Biochemist: The target is a ribosomal protein eL8/eL30/eS12/Gadd45 domain-containing protein from a Clostridiales bacterium: MEKQTENSRLLLTLGLAARAGALIYGTDMVCAALRRAKGAPLLVIEASDTSANTRKKLTDKCRHYKVRHIVVPHSMAALGRALGKGALAAVGIVDREFCRAVEKQLDGWRDSDEG

The starting design is a 94-residue minibinder: DEEEEEEEEEEEDEDMTPEELIERFLRRIIHFITIMYEFVIMFYEDVAEALDGGGNPEDIITLFLIYFDLGFDLAGNFFEDFEELLEKIMEKLQ

A model of the two together, with the target as the first chain:
Amino acid sequence: MEKQTENSRLLLTLGLAARAGALIYGTDMVCAALRRAKGAPLLVIEASDTSANTRKKLTDKCRHYKVRHIVVPHSMAALGRALGKGALAAVGIVDREFCRAVEKQLDGWRDSDEG
Amino acid sequence: DEEEEEEEEEEEDEDMTPEELIERFLRRIIHFITIMYEFVIMFYEDVAEALDGGGNPEDIITLFLIYFDLGFDLAGNFFEDFEELLEKIMEKLQ
């Protein structure tokens, strides 16, 4: 069981977003969704242990579409488990209210993509 | 930039009839209620799991605090959205 409260809060928020249908799951689906005129991801969350190819693909796509991209300190297994899925490299958040809630939780962290 | 996105949303609202704005408002309320329902279910499940795992009172209190903080954040975001839409509807009805 995860004992760190701050990390649990992020996974909890993502778990709720999943139940509300506010997430896009997986690297390929997220990258495809970034091209949408409506319903595109507003924020992309990537696991900590993704491959270099996955990291580069997501970084390049999010930079191109000017969508915030954050690598969180959770493995693909942990992220998938929290969302009721198998291992997940990435998720996209498409709901404005969940996006703001996740970003508020990350304000105590300096992300590398300040934008 | 992000200002262009915000400006675009405002133009869409100005083109909408009062009936369309009311429908959008009601759909946002339903969405919020759905999220709150899932929130309560998750809360109940997490508390039940913690009790099965030994029921440490400090862990239970921490769960309550985390859930209330998240709930206030989400509700605040939605209420801000509701106020904005309601003001637009009232302007169209004048």

Where do they meet?

Structural biologist: Two binder helices lie against a mostly helical site, where the target's hydrophobic L12, L16, F98 and A101 sit among charged residues such as R9, R19, E97, R100 and K104. The structures and the effects on binding all come from a model's assessment of the interface, and none is measured.

Biochemist: What does E84->K do in the binder's second helix?

Structural biologist: Predicted affinity is about the same. E84 only grazes the target's R96, and lysine makes no lasting contact, so the charge here seems to matter little. The starting design remains the running best.

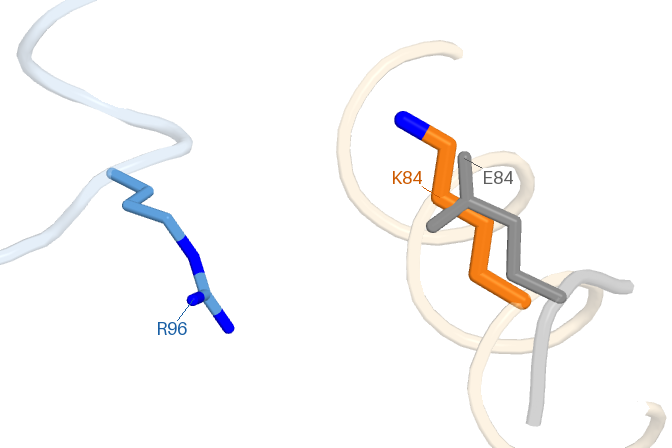
E84->K near the target's R96, with the old side chain gray, the new one orange and target residues blue. Dashes in these pictures mark polar contacts in a single prediction; the description keeps to bonds found in a majority of the models.

Biochemist: And L70->K, in the same helix?

Structural biologist: Predicted affinity falls. L70 rests against the target's L12 and T13, whereas with lysine the model cannot place the binder reliably. Burying a charge beside a leucine is probably costly, and L70 stays.

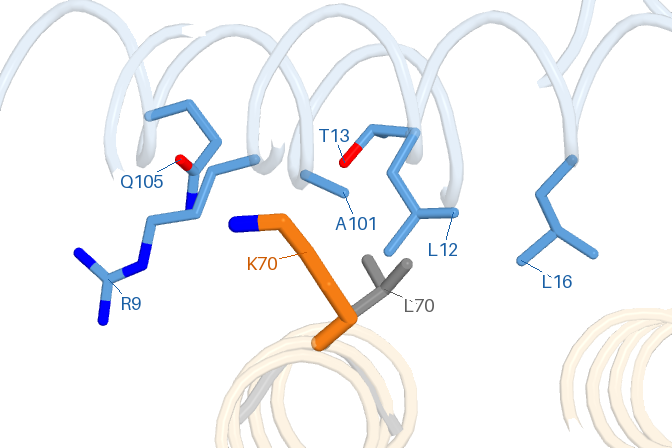
L70->K with the target's R9, L12, T13, L16, A101 and Q105.

Biochemist: What about its neighbor, with D69->S?

Structural biologist: There is no real change in predicted affinity. D69 forms a salt bridge with the target's R9, which serine merely brushes. The pair looks dispensable, perhaps because water competes for both charges, but the swap gains nothing and is left out.

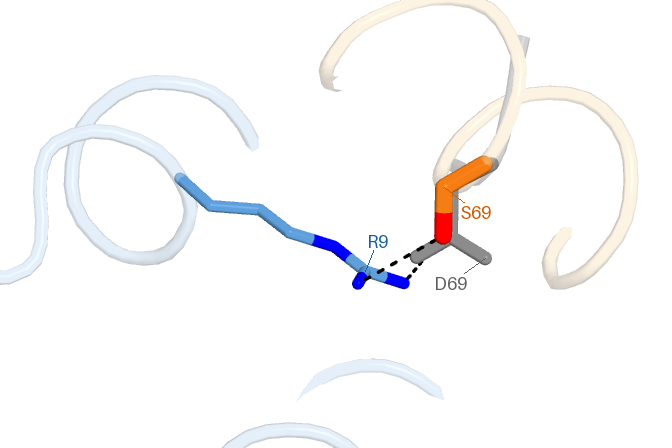
D69->S beside the target's R9.

Biochemist: How does a design with R28->I, D73->N, F78->E and D81->E fare?

Structural biologist: Its predicted affinity is lower, and its position on the target is uncertain. In the running best, R28 in the first helix pairs with the target's E97, and F78 leans on that same glutamate. D73 and D81 pair with the target's K104 and R96. Removing a positive charge near E97 while adding a negative one could be unfavorable, but the swaps cannot be judged separately. None is kept.

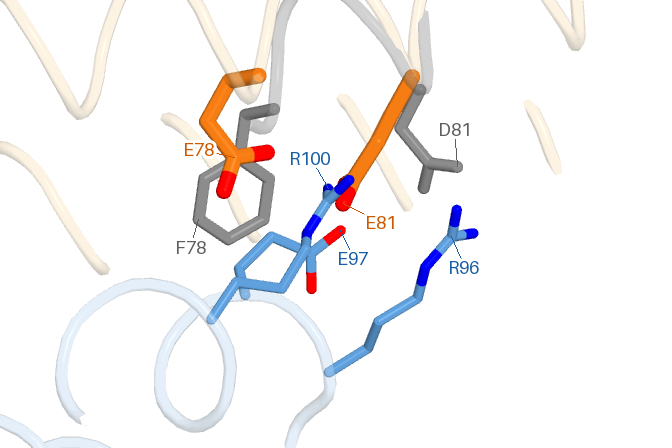
D81->E and F78->E near the target's R96, E97 and R100, with the variant laid onto the earlier design's pose.

Biochemist: What happens with Y67->H in the second helix?

Structural biologist: Predicted affinity rises, and this design becomes the running best. Tyrosine and histidine both sit against the target's L12. The smaller ring may fit more comfortably, though the contacts themselves don't explain the gain.

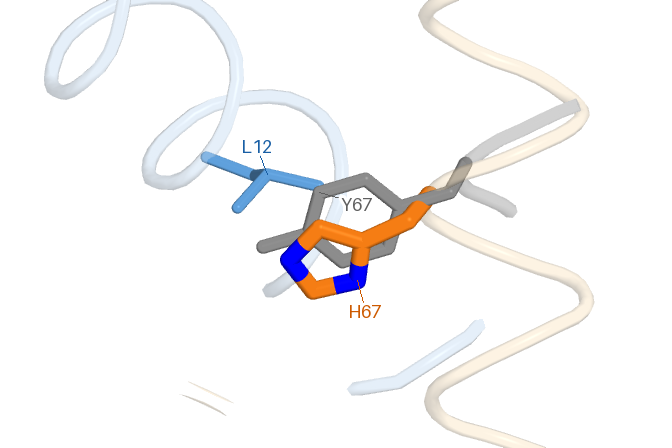
Y67->H next to the target's L12.

Biochemist: With H67 in place, what does L70->P do?

Structural biologist: It sends predicted affinity sharply lower, so L70 stays. The leucine covers the target's L12 and T13, and the proline design has no dependable pose. Proline lacks leucine's reach and cannot donate a backbone hydrogen bond, so it may distort the helix too. Together with the lysine result, this suggests a need for a helix-friendly hydrophobic residue.

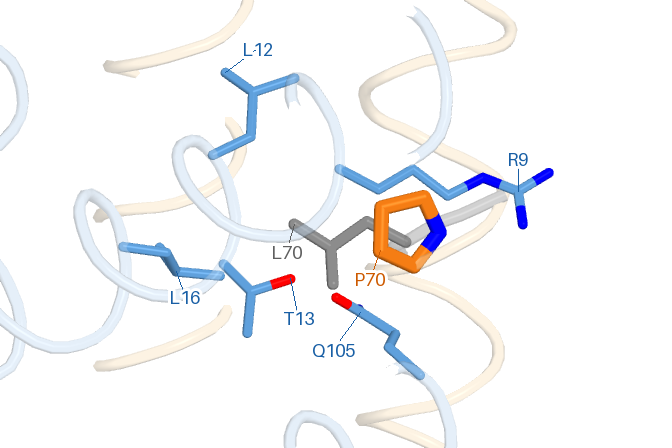
L70->P with the target's R9, L12, T13, L16 and Q105.

Biochemist: How about F78->W?

Structural biologist: Predicted affinity falls steeply, and the swap is dropped. F78 lies against the target's E97, while tryptophan leaves the binding arrangement unresolved. Both are aromatic, but the larger double ring may not fit the available space, either at the interface or within the binder.

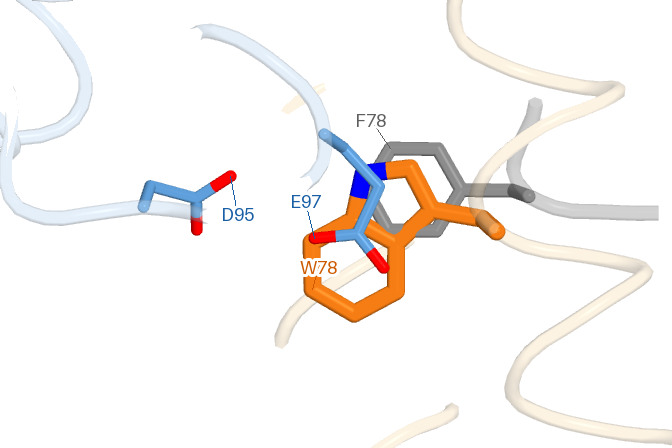
F78->W near the target's D95 and E97.

Biochemist: Now take E5->L, I35->V, D73->L and F78->H together.

Structural biologist: Predicted affinity is far lower, with no trustworthy pose, and the running best stands. The binder's E5 is in a loop with no regular target contact. I35, in the first helix, touches the target's F98, D73 now bridges its R9 and K104, and F78 meets its E97. Valine shortens a hydrophobic contact and histidine makes a ring more polar, but this design cannot show which swaps are responsible.

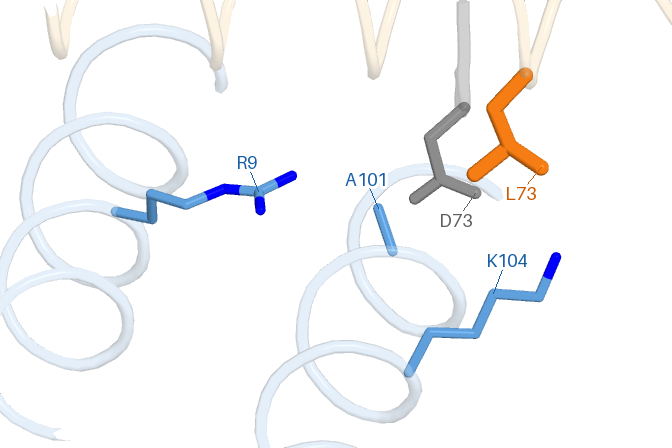
D73->L, one of the combined swaps, with the target's R9, A101 and K104.

Biochemist: What comes of M42->K, E45->D, H67->F and L74->F?

Structural biologist: A large fall in predicted affinity, so all are discarded. In the first helix, M42 spans the target's L12, L16 and R19, and E45 pairs with R19. In the second, H67 touches the target's L12 and L74 its F98. The new design has no settled placement. Lysine would bring a positive charge beside two leucines and an arginine, which makes it a plausible culprit, though a shorter acid or bulkier rings could also contribute.

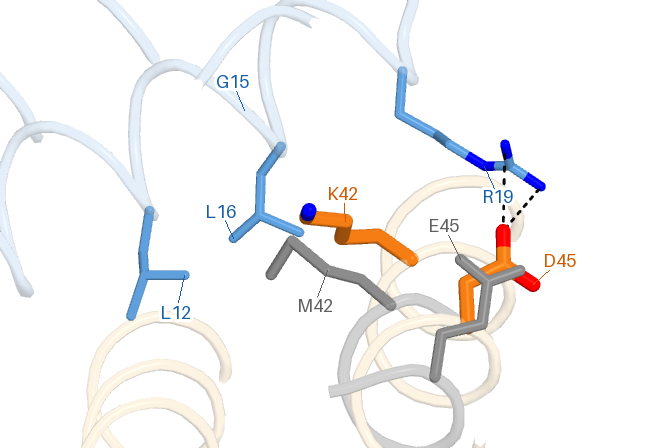
M42->K and E45->D with the target's L12, G15, L16 and R19.

Biochemist: And E9->D, in the binder's N-terminal loop?

Structural biologist: Predicted affinity holds steady. Neither acid keeps any contact with the target, so shortening the side chain has little to disturb. E9 is retained.

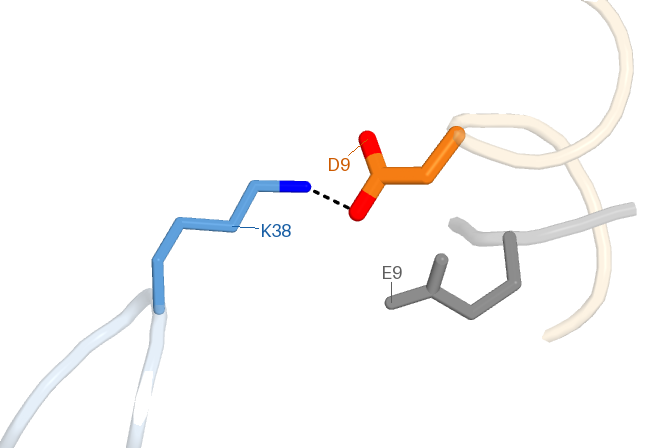
The binder's E9->D, shown with the target's K38.

Biochemist: What does D73->L do on its own?

Structural biologist: Predicted affinity rises greatly, giving a new running best. Aspartate forms salt bridges with the target's R9 and K104, while leucine nestles against its A101, K104 and Q105. Lysine and glutamine have nonpolar stems, and covering those along with the alanine is probably worth more than the exposed charge pairs.

Other contacts shift too. The binder's I35 reaches the target's E97, N77 gains a backbone hydrogen bond to R100, and E80 pairs with K104. The binder's E38, L74 and F78 lose their packing against R19, F98 and E97, respectively. The earlier combination containing L73 thus probably suffered from its other swaps.

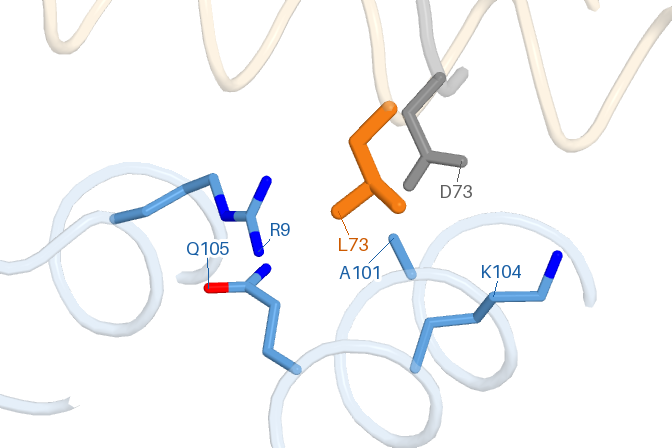
D73->L with the target's R9, A101, K104 and Q105.

Biochemist: Building on L73, what about E5->D, F39->L, E45->I and N77->D?

Structural biologist: Predicted affinity ends up much lower, and none is carried forward. E5 has no stable partner, but F39 in the first helix covers the target's L16 and E45 pairs with its R19. N77 in the second packs and hydrogen-bonds with the target's R100 and K104. The model is unsure where the new design sits. A smaller cover for L16, a lost salt bridge or an added acid near the target's E97 could each play a part.

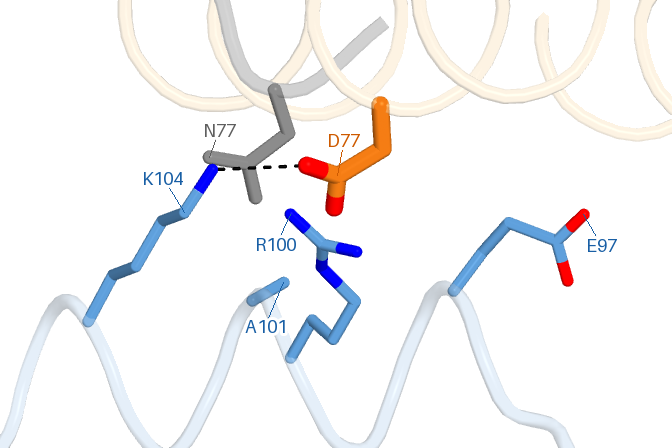
N77->D, one of the combined swaps, with the target's E97, R100, A101 and K104.

Biochemist: Does E2->D make a difference?

Structural biologist: Predicted affinity barely moves. This loop position has no consistent target contact with either acid, and E2 stays.

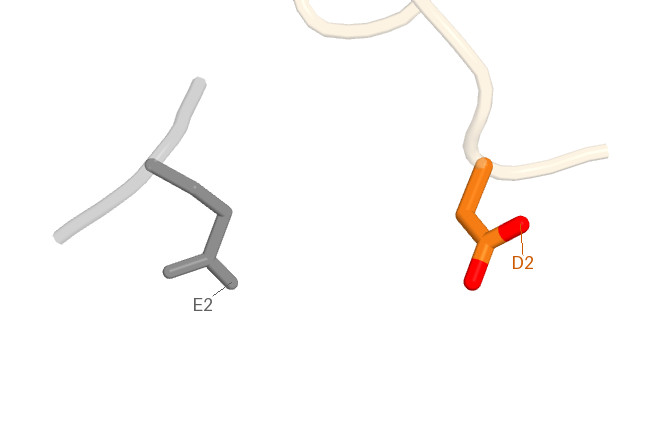
E2->D, with the old binder laid onto the new pose and no target residue close enough to draw.

Biochemist: And E8->Q, which removes a charge from that loop?

Structural biologist: It leaves predicted affinity essentially unchanged. Neither glutamate nor glutamine engages the target persistently, so the running best is unaltered.

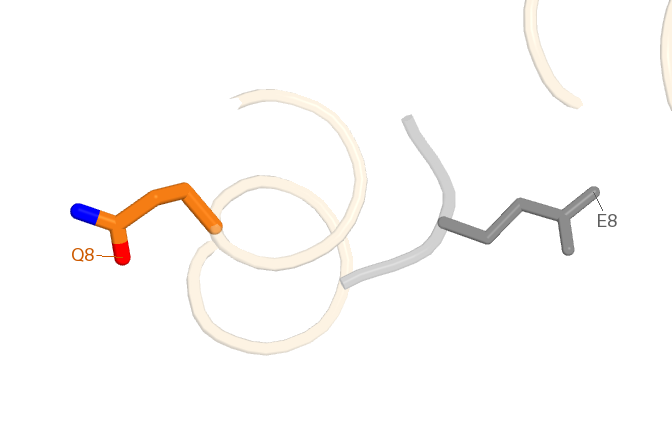
E8->Q, with the old binder laid onto the new pose and no target residue near enough to show.

Biochemist: What about R28->Q in the first helix?

Structural biologist: Predicted affinity is much as before. In the running best, R28 lies near the target's R96, another positive charge. Glutamine removes that encounter and finds no partner, while the binder's E80 loses a salt bridge with the target's R100. The effects may cancel, or both may be small. R28 remains.

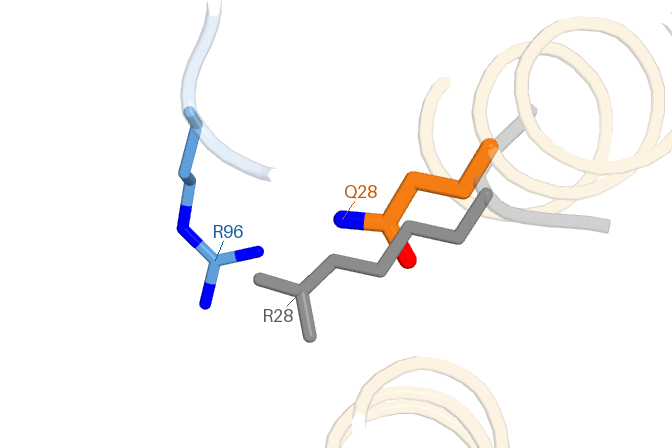
R28->Q near the target's R96.

Biochemist: How do E5->L, L74->M, N77->I and L85->I work out together?

Structural biologist: Predicted affinity is higher, and this becomes the running best. L74 only skims the target's L16 and A101, whereas the longer, flexible methionine settles against its E97 and F98. I77 gives up asparagine's hydrogen bonds but contacts the target's E97 and A101 as well as R100 and K104. Positions 5 and 85 have no steady target contact before or after.

Meanwhile, the binder's R28 pairs with E97 again, E38 returns to R19 and L70 reaches L16, though I35 leaves E97. Broader nonpolar packing by M74 and I77 is a reasonable explanation, but no swap is isolated.

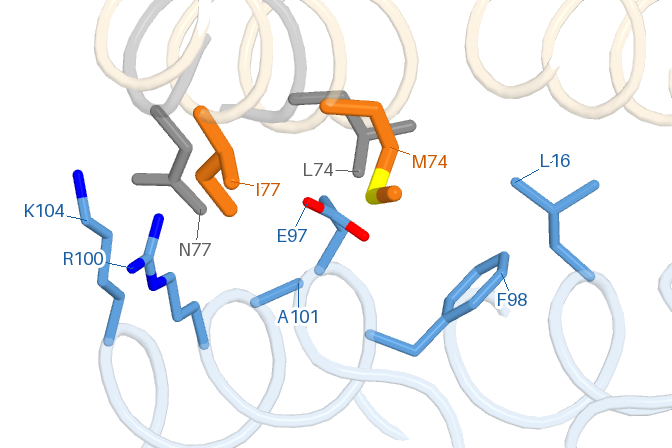
N77->I and L74->M with the target's L16, E97, F98, R100, A101 and K104.

Biochemist: Which design is best overall?

Structural biologist: That one, carrying E5->L, Y67->H, D73->L, L74->M, N77->I and L85->I. Its interface is confidently modelled, and its predicted affinity is far higher than at the start.

Its sequence is: DEEELEEEEEEEDEDMTPEELIERFLRRIIHFITIMYEFVIMFYEDVAEALDGGGNPEDIITLFLIHFDLGFLMAGIFFEDFEEILEKIMEKLQ

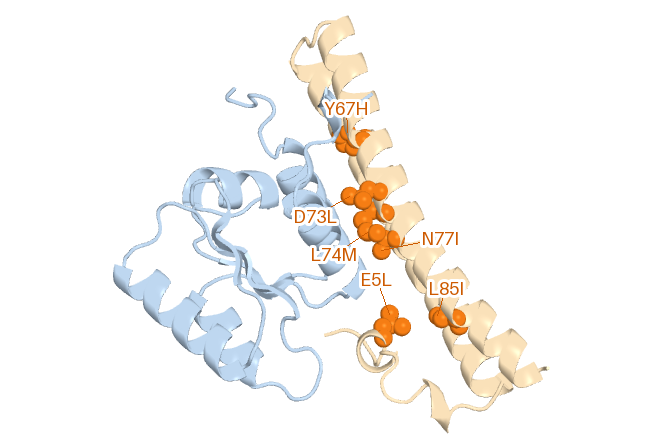
The whole final complex, with the target pale blue, the binder pale orange and side chains that differ from the start as orange spheres.

Biochemist: So what does this target want from a binder?

Structural biologist: The predictions favor nonpolar cover over two patches. The target's L12 and L16 are covered by the binder's F39, M42, I66, H67 and L70, with histidine preferred to tyrosine at 67. The stretch from the target's E97 to Q105 takes the binder's I35, L73, M74, I77 and F78. Leucine at 73 has the strongest support from a single swap, while M74 and I77 are supported only as part of a group.

Around these patches, the binder's R28, E45, D69 and E80 pair with the target's E97, R19, R9 and K104, and H31 hydrogen-bonds to its D95. Yet D69 and R28 can each be replaced at little predicted cost, and single swaps in the N-terminal loop hardly register. The predictions argue against lysine or proline at 70, tryptophan at 78, and keeping an acid at 73 just for its salt bridges.